The target was MraZ, a bacterial transcriptional regulator. Its binding site was a largely hydrophobic surface formed by helices, an intervening loop and neighbouring strands.

Target sequence: MFRGRSKHNLDAKGRLAIPTRFREFLNQEGDDCLVVTHKDGCLWAFTRDAWRRLEEKAANLPLFDNAGIAFLRYFISGAEECPLKNGRITIPLYLRQVTGLEKEVMVVGQLKRFEIWDKKKWEEEFERVTEVFPEASQALQELRI

Starting 68-residue minibinder: MLSAKEQMRRLYRDFRRNRARYRREGIFRRLADPYMLQLIYLYVLYPDELSAEDEREFFAFMEEVRSQ

Initially, the binder's second helix lay across target L61, A67 and F71 and reached target W44, F46 and F75, while its third helix ran beside the target's L61–D65 loop. Each mutant was made from, and compared with, the best design so far, termed the baseline. All structures and binding outcomes described here were computed predictions, not measurements.

## Mutant 1

L45D+F59I sharply decreased predicted affinity. Binder L45 had nestled against target W44, F46 and F75; aspartate instead paired with target R113, and the pose shifted. Binder I59 also lost the phenylalanine's contact with target L61. The new salt bridge apparently could not replace the hydrophobic packing.

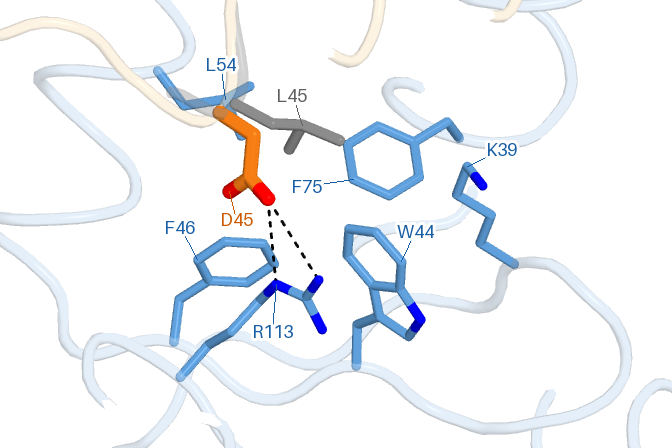
L45D near target W44, F46, F75 and R113, with the old side chain gray, the new one orange and target residues blue. Here and below, any dashes link polar atoms that lie close in one sampled model; the description keeps to bonds found in a majority of the models.

## Mutant 2

L45P+E55Q ranked far below the baseline. Proline still met target W44 and F75 but not F46, glutamine gave up the salt bridge to target K57, and the binder moved. Lacking an amide hydrogen, proline may also have strained the second helix.

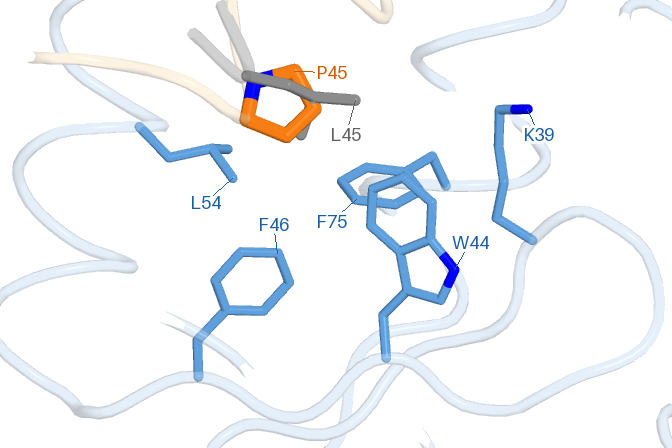
L45P beside target W44, F46 and F75.

## Mutant 3

With Y41D+L45V, predicted affinity fell steeply. Binder Y41 had rested against target K39, F71 and F75, whereas aspartate offered only a salt bridge to K39. The shorter valine reached only target W44. Together, the substitutions probably left too much aromatic surface uncovered.

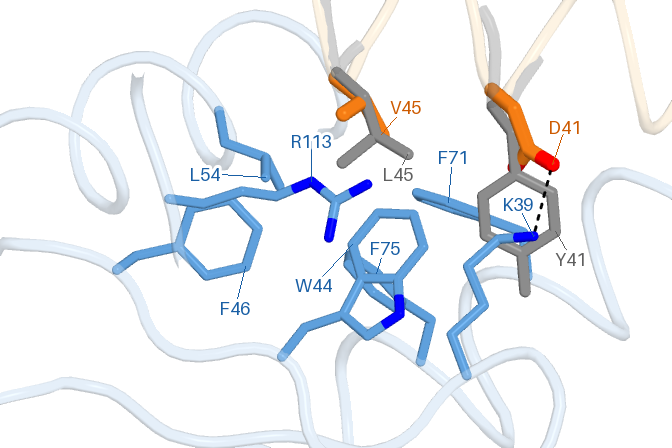
Y41D+L45V near target K39, W44, F71 and F75.

## Mutant 4

Y43D+L45V ranked much lower. No reliable binding arrangement emerged, so the new contacts were unknown. Binder Y43 had covered target K57 and L61, a role for which a small, charged aspartate seemed poorly suited.

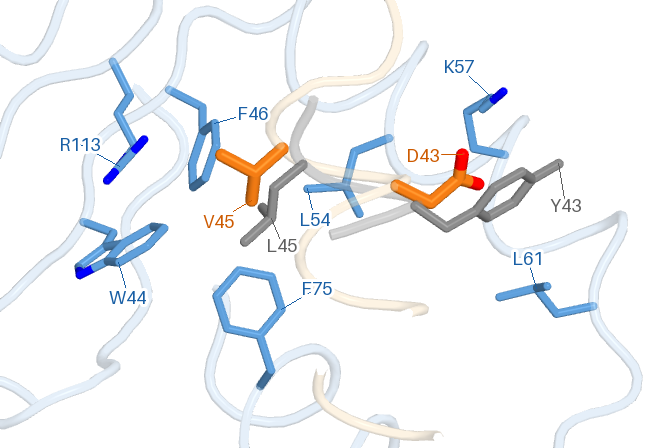
Y43D+L45V superimposed on the baseline pose, with target W44, F46, K57 and L61.

## Mutant 5

R10K+L45K decreased predicted affinity. In a shifted pose, binder K10 gained a salt bridge to target E142. Binder K45 retained target W44 but lost F46 and F75, and its positive charge lay near target R113, a likely source of repulsion.

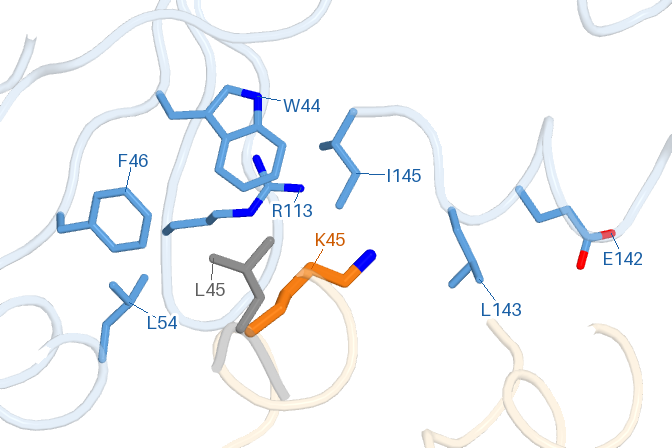
L45K near target W44, F46 and R113.

## Mutant 6

A52P+E64R increased predicted affinity, and both substitutions entered the baseline. Neither third-helix position contacted the target consistently, before or after. The binder's first helix gained contacts with target A139, E142 and L143, while some with target P62 disappeared. The contacts did not directly explain the improvement.

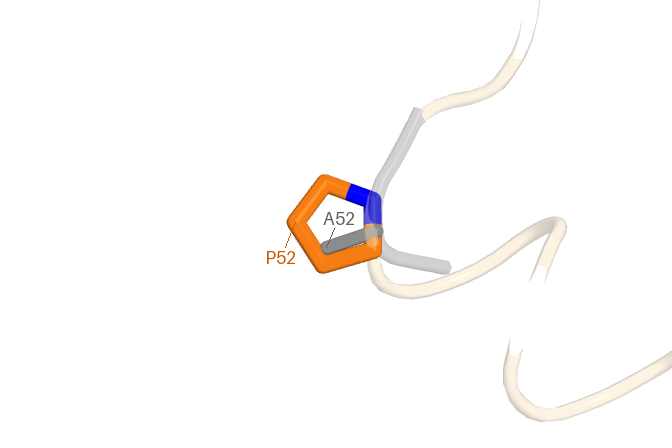
A52P, with no target residue near enough to show.

## Mutant 7

Y46S+F58N ranked far lower. The binder could not be placed with confidence. Previously, binder Y46 had only grazed target R113, and binder F58 had leaned on target L61. Replacing both rings with small polar groups may have weakened the interface or the binder's fold.

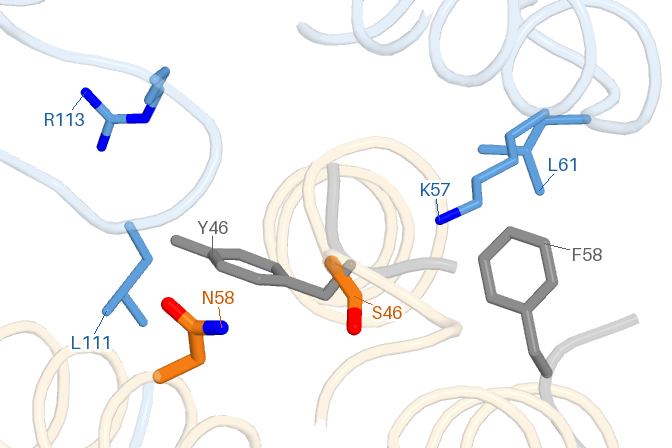
Y46S+F58N with target K57, L61 and R113.

## Mutant 8

L31E+Y41F ranked higher and became the baseline. Binder position 31 had no persistent target contact in either form. Binder F41 kept the tyrosine's packing against target K39, F71 and F75, suggesting that the hydroxyl was dispensable there. First-helix contacts with target E142 and L143 were lost, and neither substitution could be credited alone.

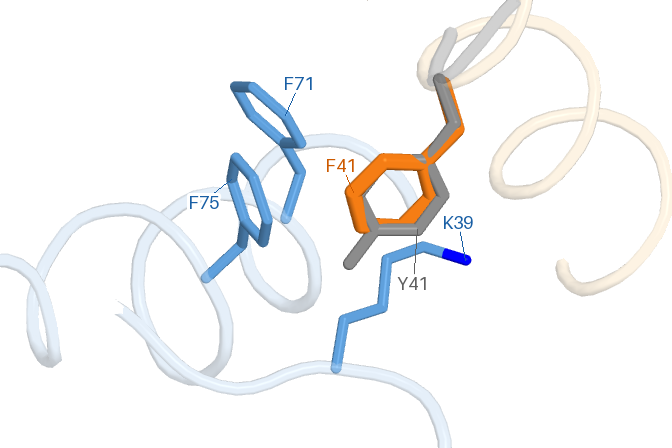
Y41F against target K39, F71 and F75.

## Mutant 9

Predicted affinity decreased with L37Y+D48Q. Tyrosine met target A67, A70 and F71, as leucine had, so its bulk added no partner. Neutral glutamine lost the salt bridge to target K112, which may have contributed to the decline.

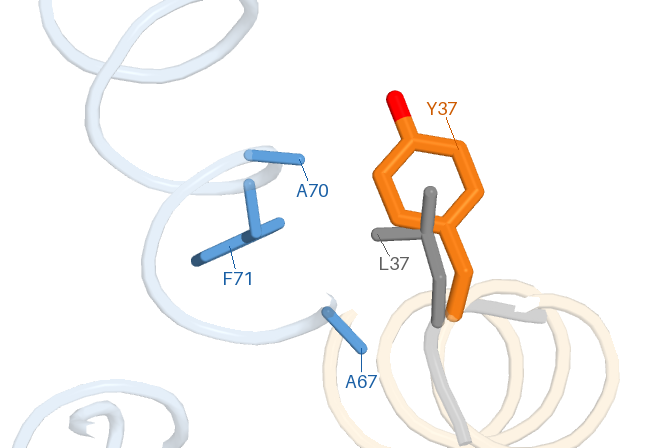
L37Y beside target A67, A70 and F71.

## Mutant 10

L37K+L45F produced a large drop in predicted affinity. Binder F45 extended its reach to target L54, F71 and F75, but binder K37 left target A70 and F71 and only brushed A67. The pose shifted and binder I40 also lost target F71, suggesting that local gains did not offset disruption along the helix.

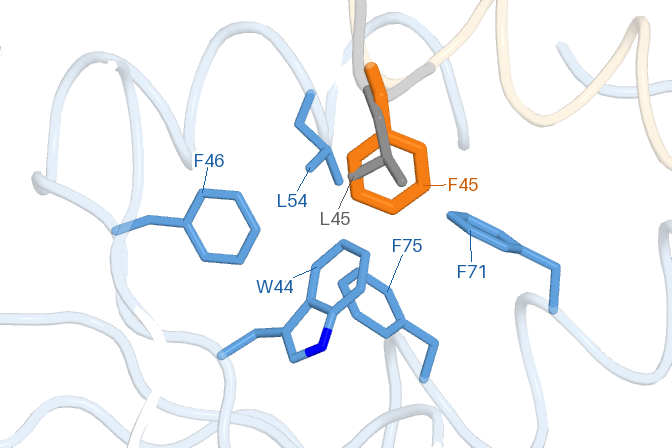
L45F among target W44, F46, L54, F71 and F75.

## Mutant 11

D33Y+F41D+E55Y+F58W ranked far beneath the baseline. No dependable pose was obtained. The substitutions removed the acidic partners of target N66 and K57, enlarged a ring beside target L61, and put a charge where the binder had covered target F71 and F75. Their effects could not be separated.

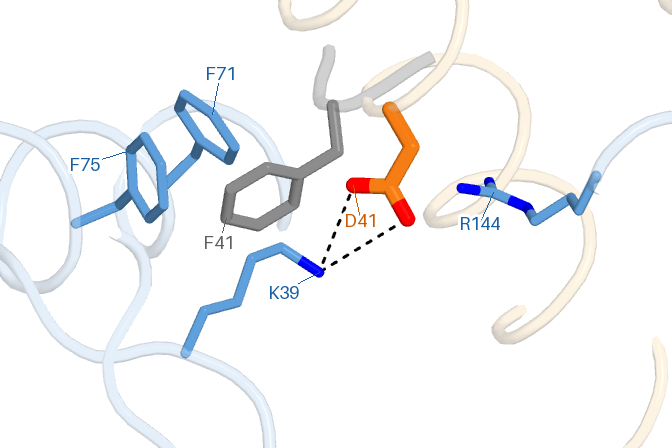
F41D with target K39, F71 and F75.

## Mutant 12

L37F+E55D greatly decreased predicted affinity. Binder F37 kept target A70 and F71 but lost A67, while binder D55 still paired with target K57. Binder Y43 lost its hydrogen bond to target N60, and binder F59 left target L61. These modest changes only partly explained so large a decline.

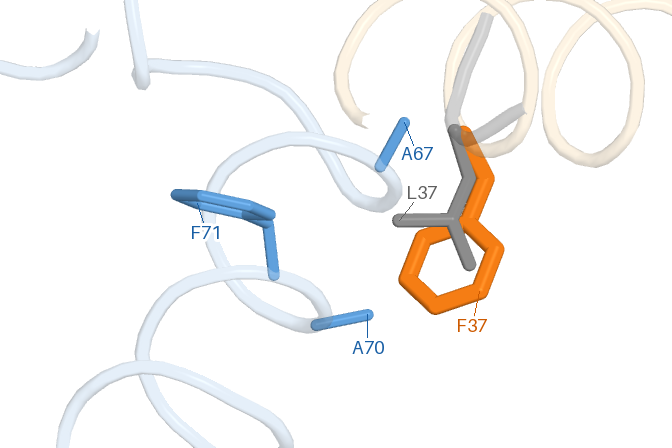
L37F near target A67, A70 and F71.

## Mutant 13

D33H+L45Y ranked much lower. Histidine touched target N66 and A67 without the former hydrogen bond to N66. Tyrosine retained target W44 and F46 and hydrogen-bonded to R113. However, binder L37, D48 and F59 lost target F71, K112 and L61, respectively, perhaps because the larger side chains disturbed the fit.

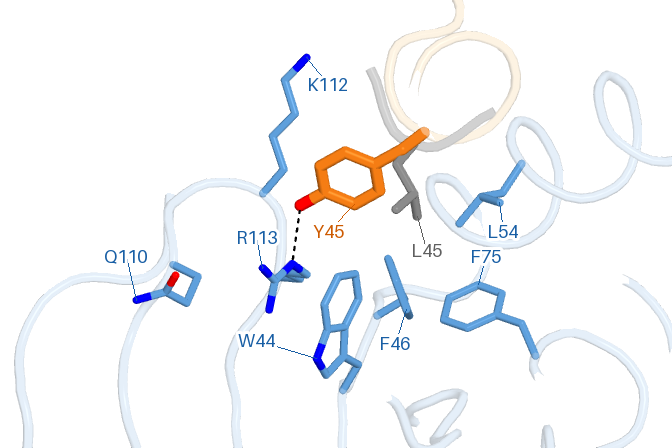
L45Y beside target W44, F46 and R113.

## Mutant 14

Predicted affinity dropped sharply with I40T+L45I+E55S+R66Q. Binder T40 lost target A67, and binder I45 exchanged target F46 for L54, F71 and F75. Salt bridges to target K57 and D65 disappeared, although binder Q66 hydrogen-bonded to the latter. Lost charge pairing and a polar threonine amid hydrophobic residues were plausible causes.

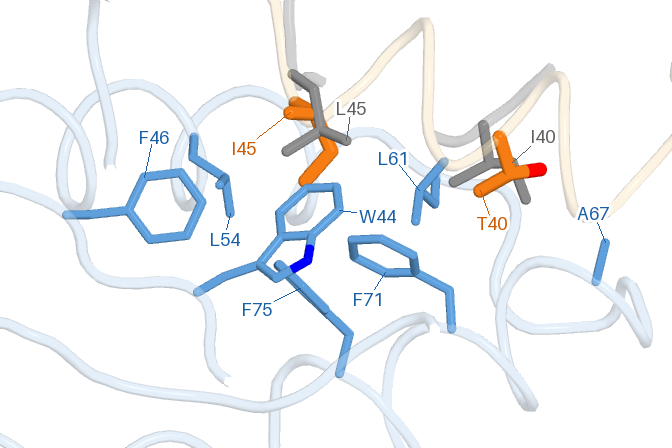
I40T+L45I near target W44, F46, L61, A67 and F71.

## Mutant 15

D33E+F59Y ranked below the baseline. Glutamate preserved the hydrogen bond to target N66. Binder Y59 stayed on target L61 but left N60, which also lost its hydrogen bond with binder Y43. Even these conservative substitutions may have loosened the fit beside the loop.

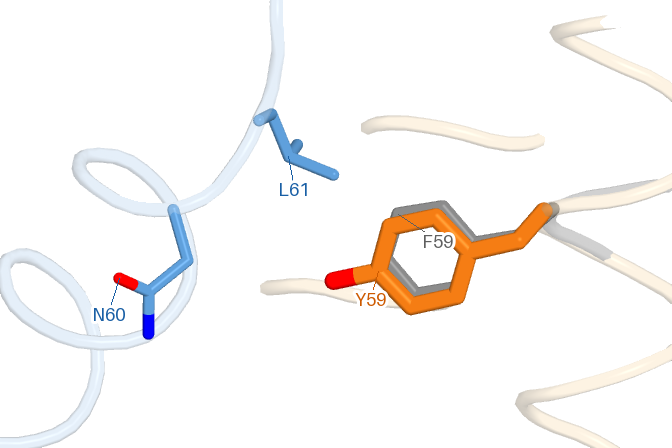
F59Y next to target N60 and L61.

## Mutant 16

L11Y+D33F+P47G+A60S lowered predicted affinity. Binder F33 lay against target N66, A67 and A70 but could not supply aspartate's hydrogen bond, a possible cost. Binder G47 kept little of proline's contact with target K57, and binder positions 11 and 60 remained without lasting target contacts.

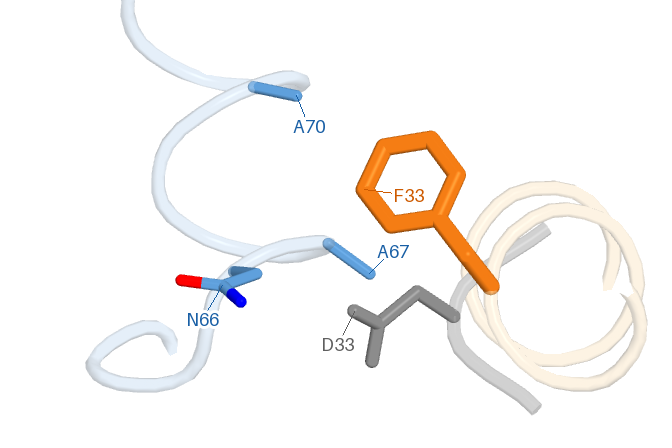
D33F near target N66, A67 and A70.

## Mutant 17

Y46Q+E55P ranked far lower. Binder Q46 gained a backbone hydrogen bond with target K57, but binder P55 lost the salt bridge to that lysine. Hydrogen bonds to target N60 and N66 also vanished. Proline may have distorted the binder's third helix.

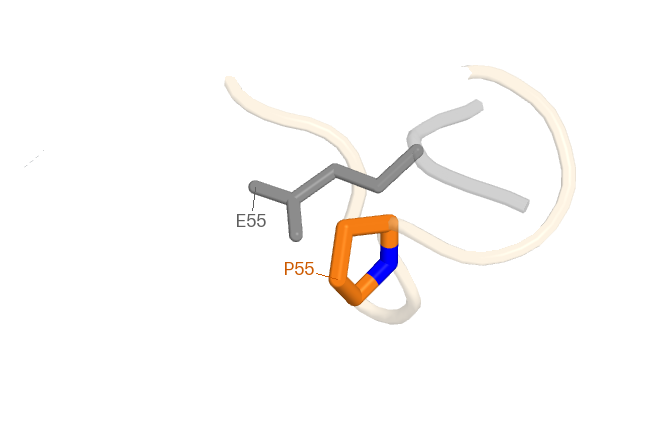
E55P, with the old binder overlaid on the new pose and no target residue close enough to draw.

## Mutant 18

With D33N+F41W, predicted affinity decreased. Asparagine hydrogen-bonded to the backbone of target A67 instead of to N66. Tryptophan retained target K39, F71 and F75, but binder L37 lost target F71 and binder L45 lost target F46, possibly through crowding by the larger ring.

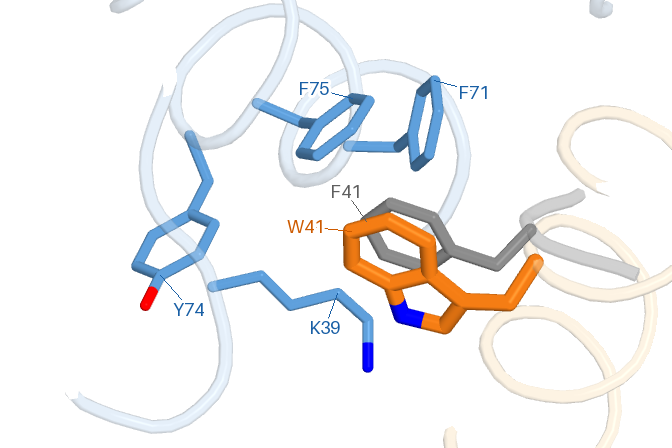
F41W among target K39, F71, Y74 and F75.

## Mutant 19

Q7R+P34S+M36L+P47G increased predicted affinity and was carried forward. Binder L36 settled against target A67, which methionine had only skimmed, while binder positions 7 and 34 made no stable target contact. Binder G47 largely released target K57, and binder D48 switched its salt bridge there from target K112. Binder I40 also gained target L63. Closer packing may have helped, but no substitution was isolated, and P47G had also appeared in the lower-ranked mutant 16.

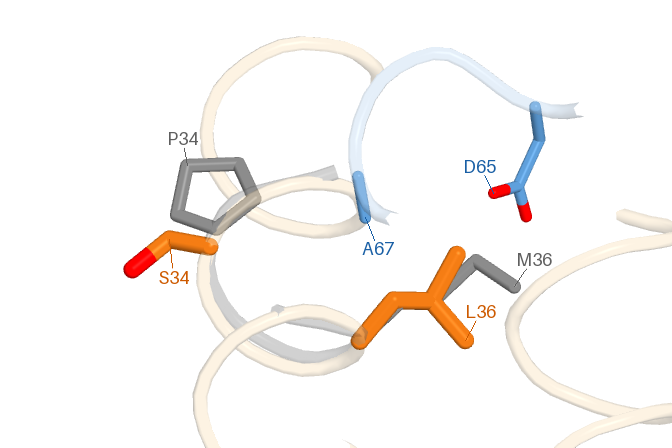
P34S+M36L near target D65 and A67.

## Final design and interface preferences

The best design combined A52P+E64R, L31E+Y41F and Q7R+P34S+M36L+P47G. It ranked far above the start, with a confidently predicted interface.

Final sequence: MLSAKERMRRLYRDFRRNRARYRREGIFRREADSYLLQLIFLYVLYGDELSPEDEREFFAFMERVRSQ

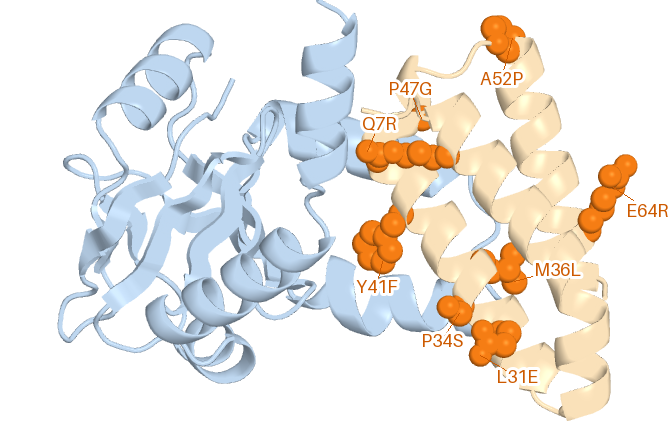
The final complex, with the target pale blue, the binder pale orange and side chains differing from the start as orange spheres.

The predictions favored a hydrophobic face on the binder's second helix. Aliphatic L36, L37, I40 and V44 covered the surface around target L54, L61, A67 and F71. Binder F41 supplied a ring against target K39, F71 and F75, and binder L45 fitted target W44 and F46. Binder Y43, F58, F59 and M62 surrounded target L61 with large, mostly nonpolar side chains. At the edges, acidic residues were favored: binder D33 hydrogen-bonded to target N66, while binder D48 and E55 paired with target K57.

Because substitutions always came in groups, individual preferences remained inferences. Every mutant replacing binder D33, L37, L45 or E55 ranked lower, even with similar chemistry or added contacts. The predictions also disfavored charges on the hydrophobic face, loss of the rings around target L61, tryptophan at binder position 41, and proline at 45 or 55. They favored preserving this core, with only modest hydrophobic adjustments such as Y41F and M36L.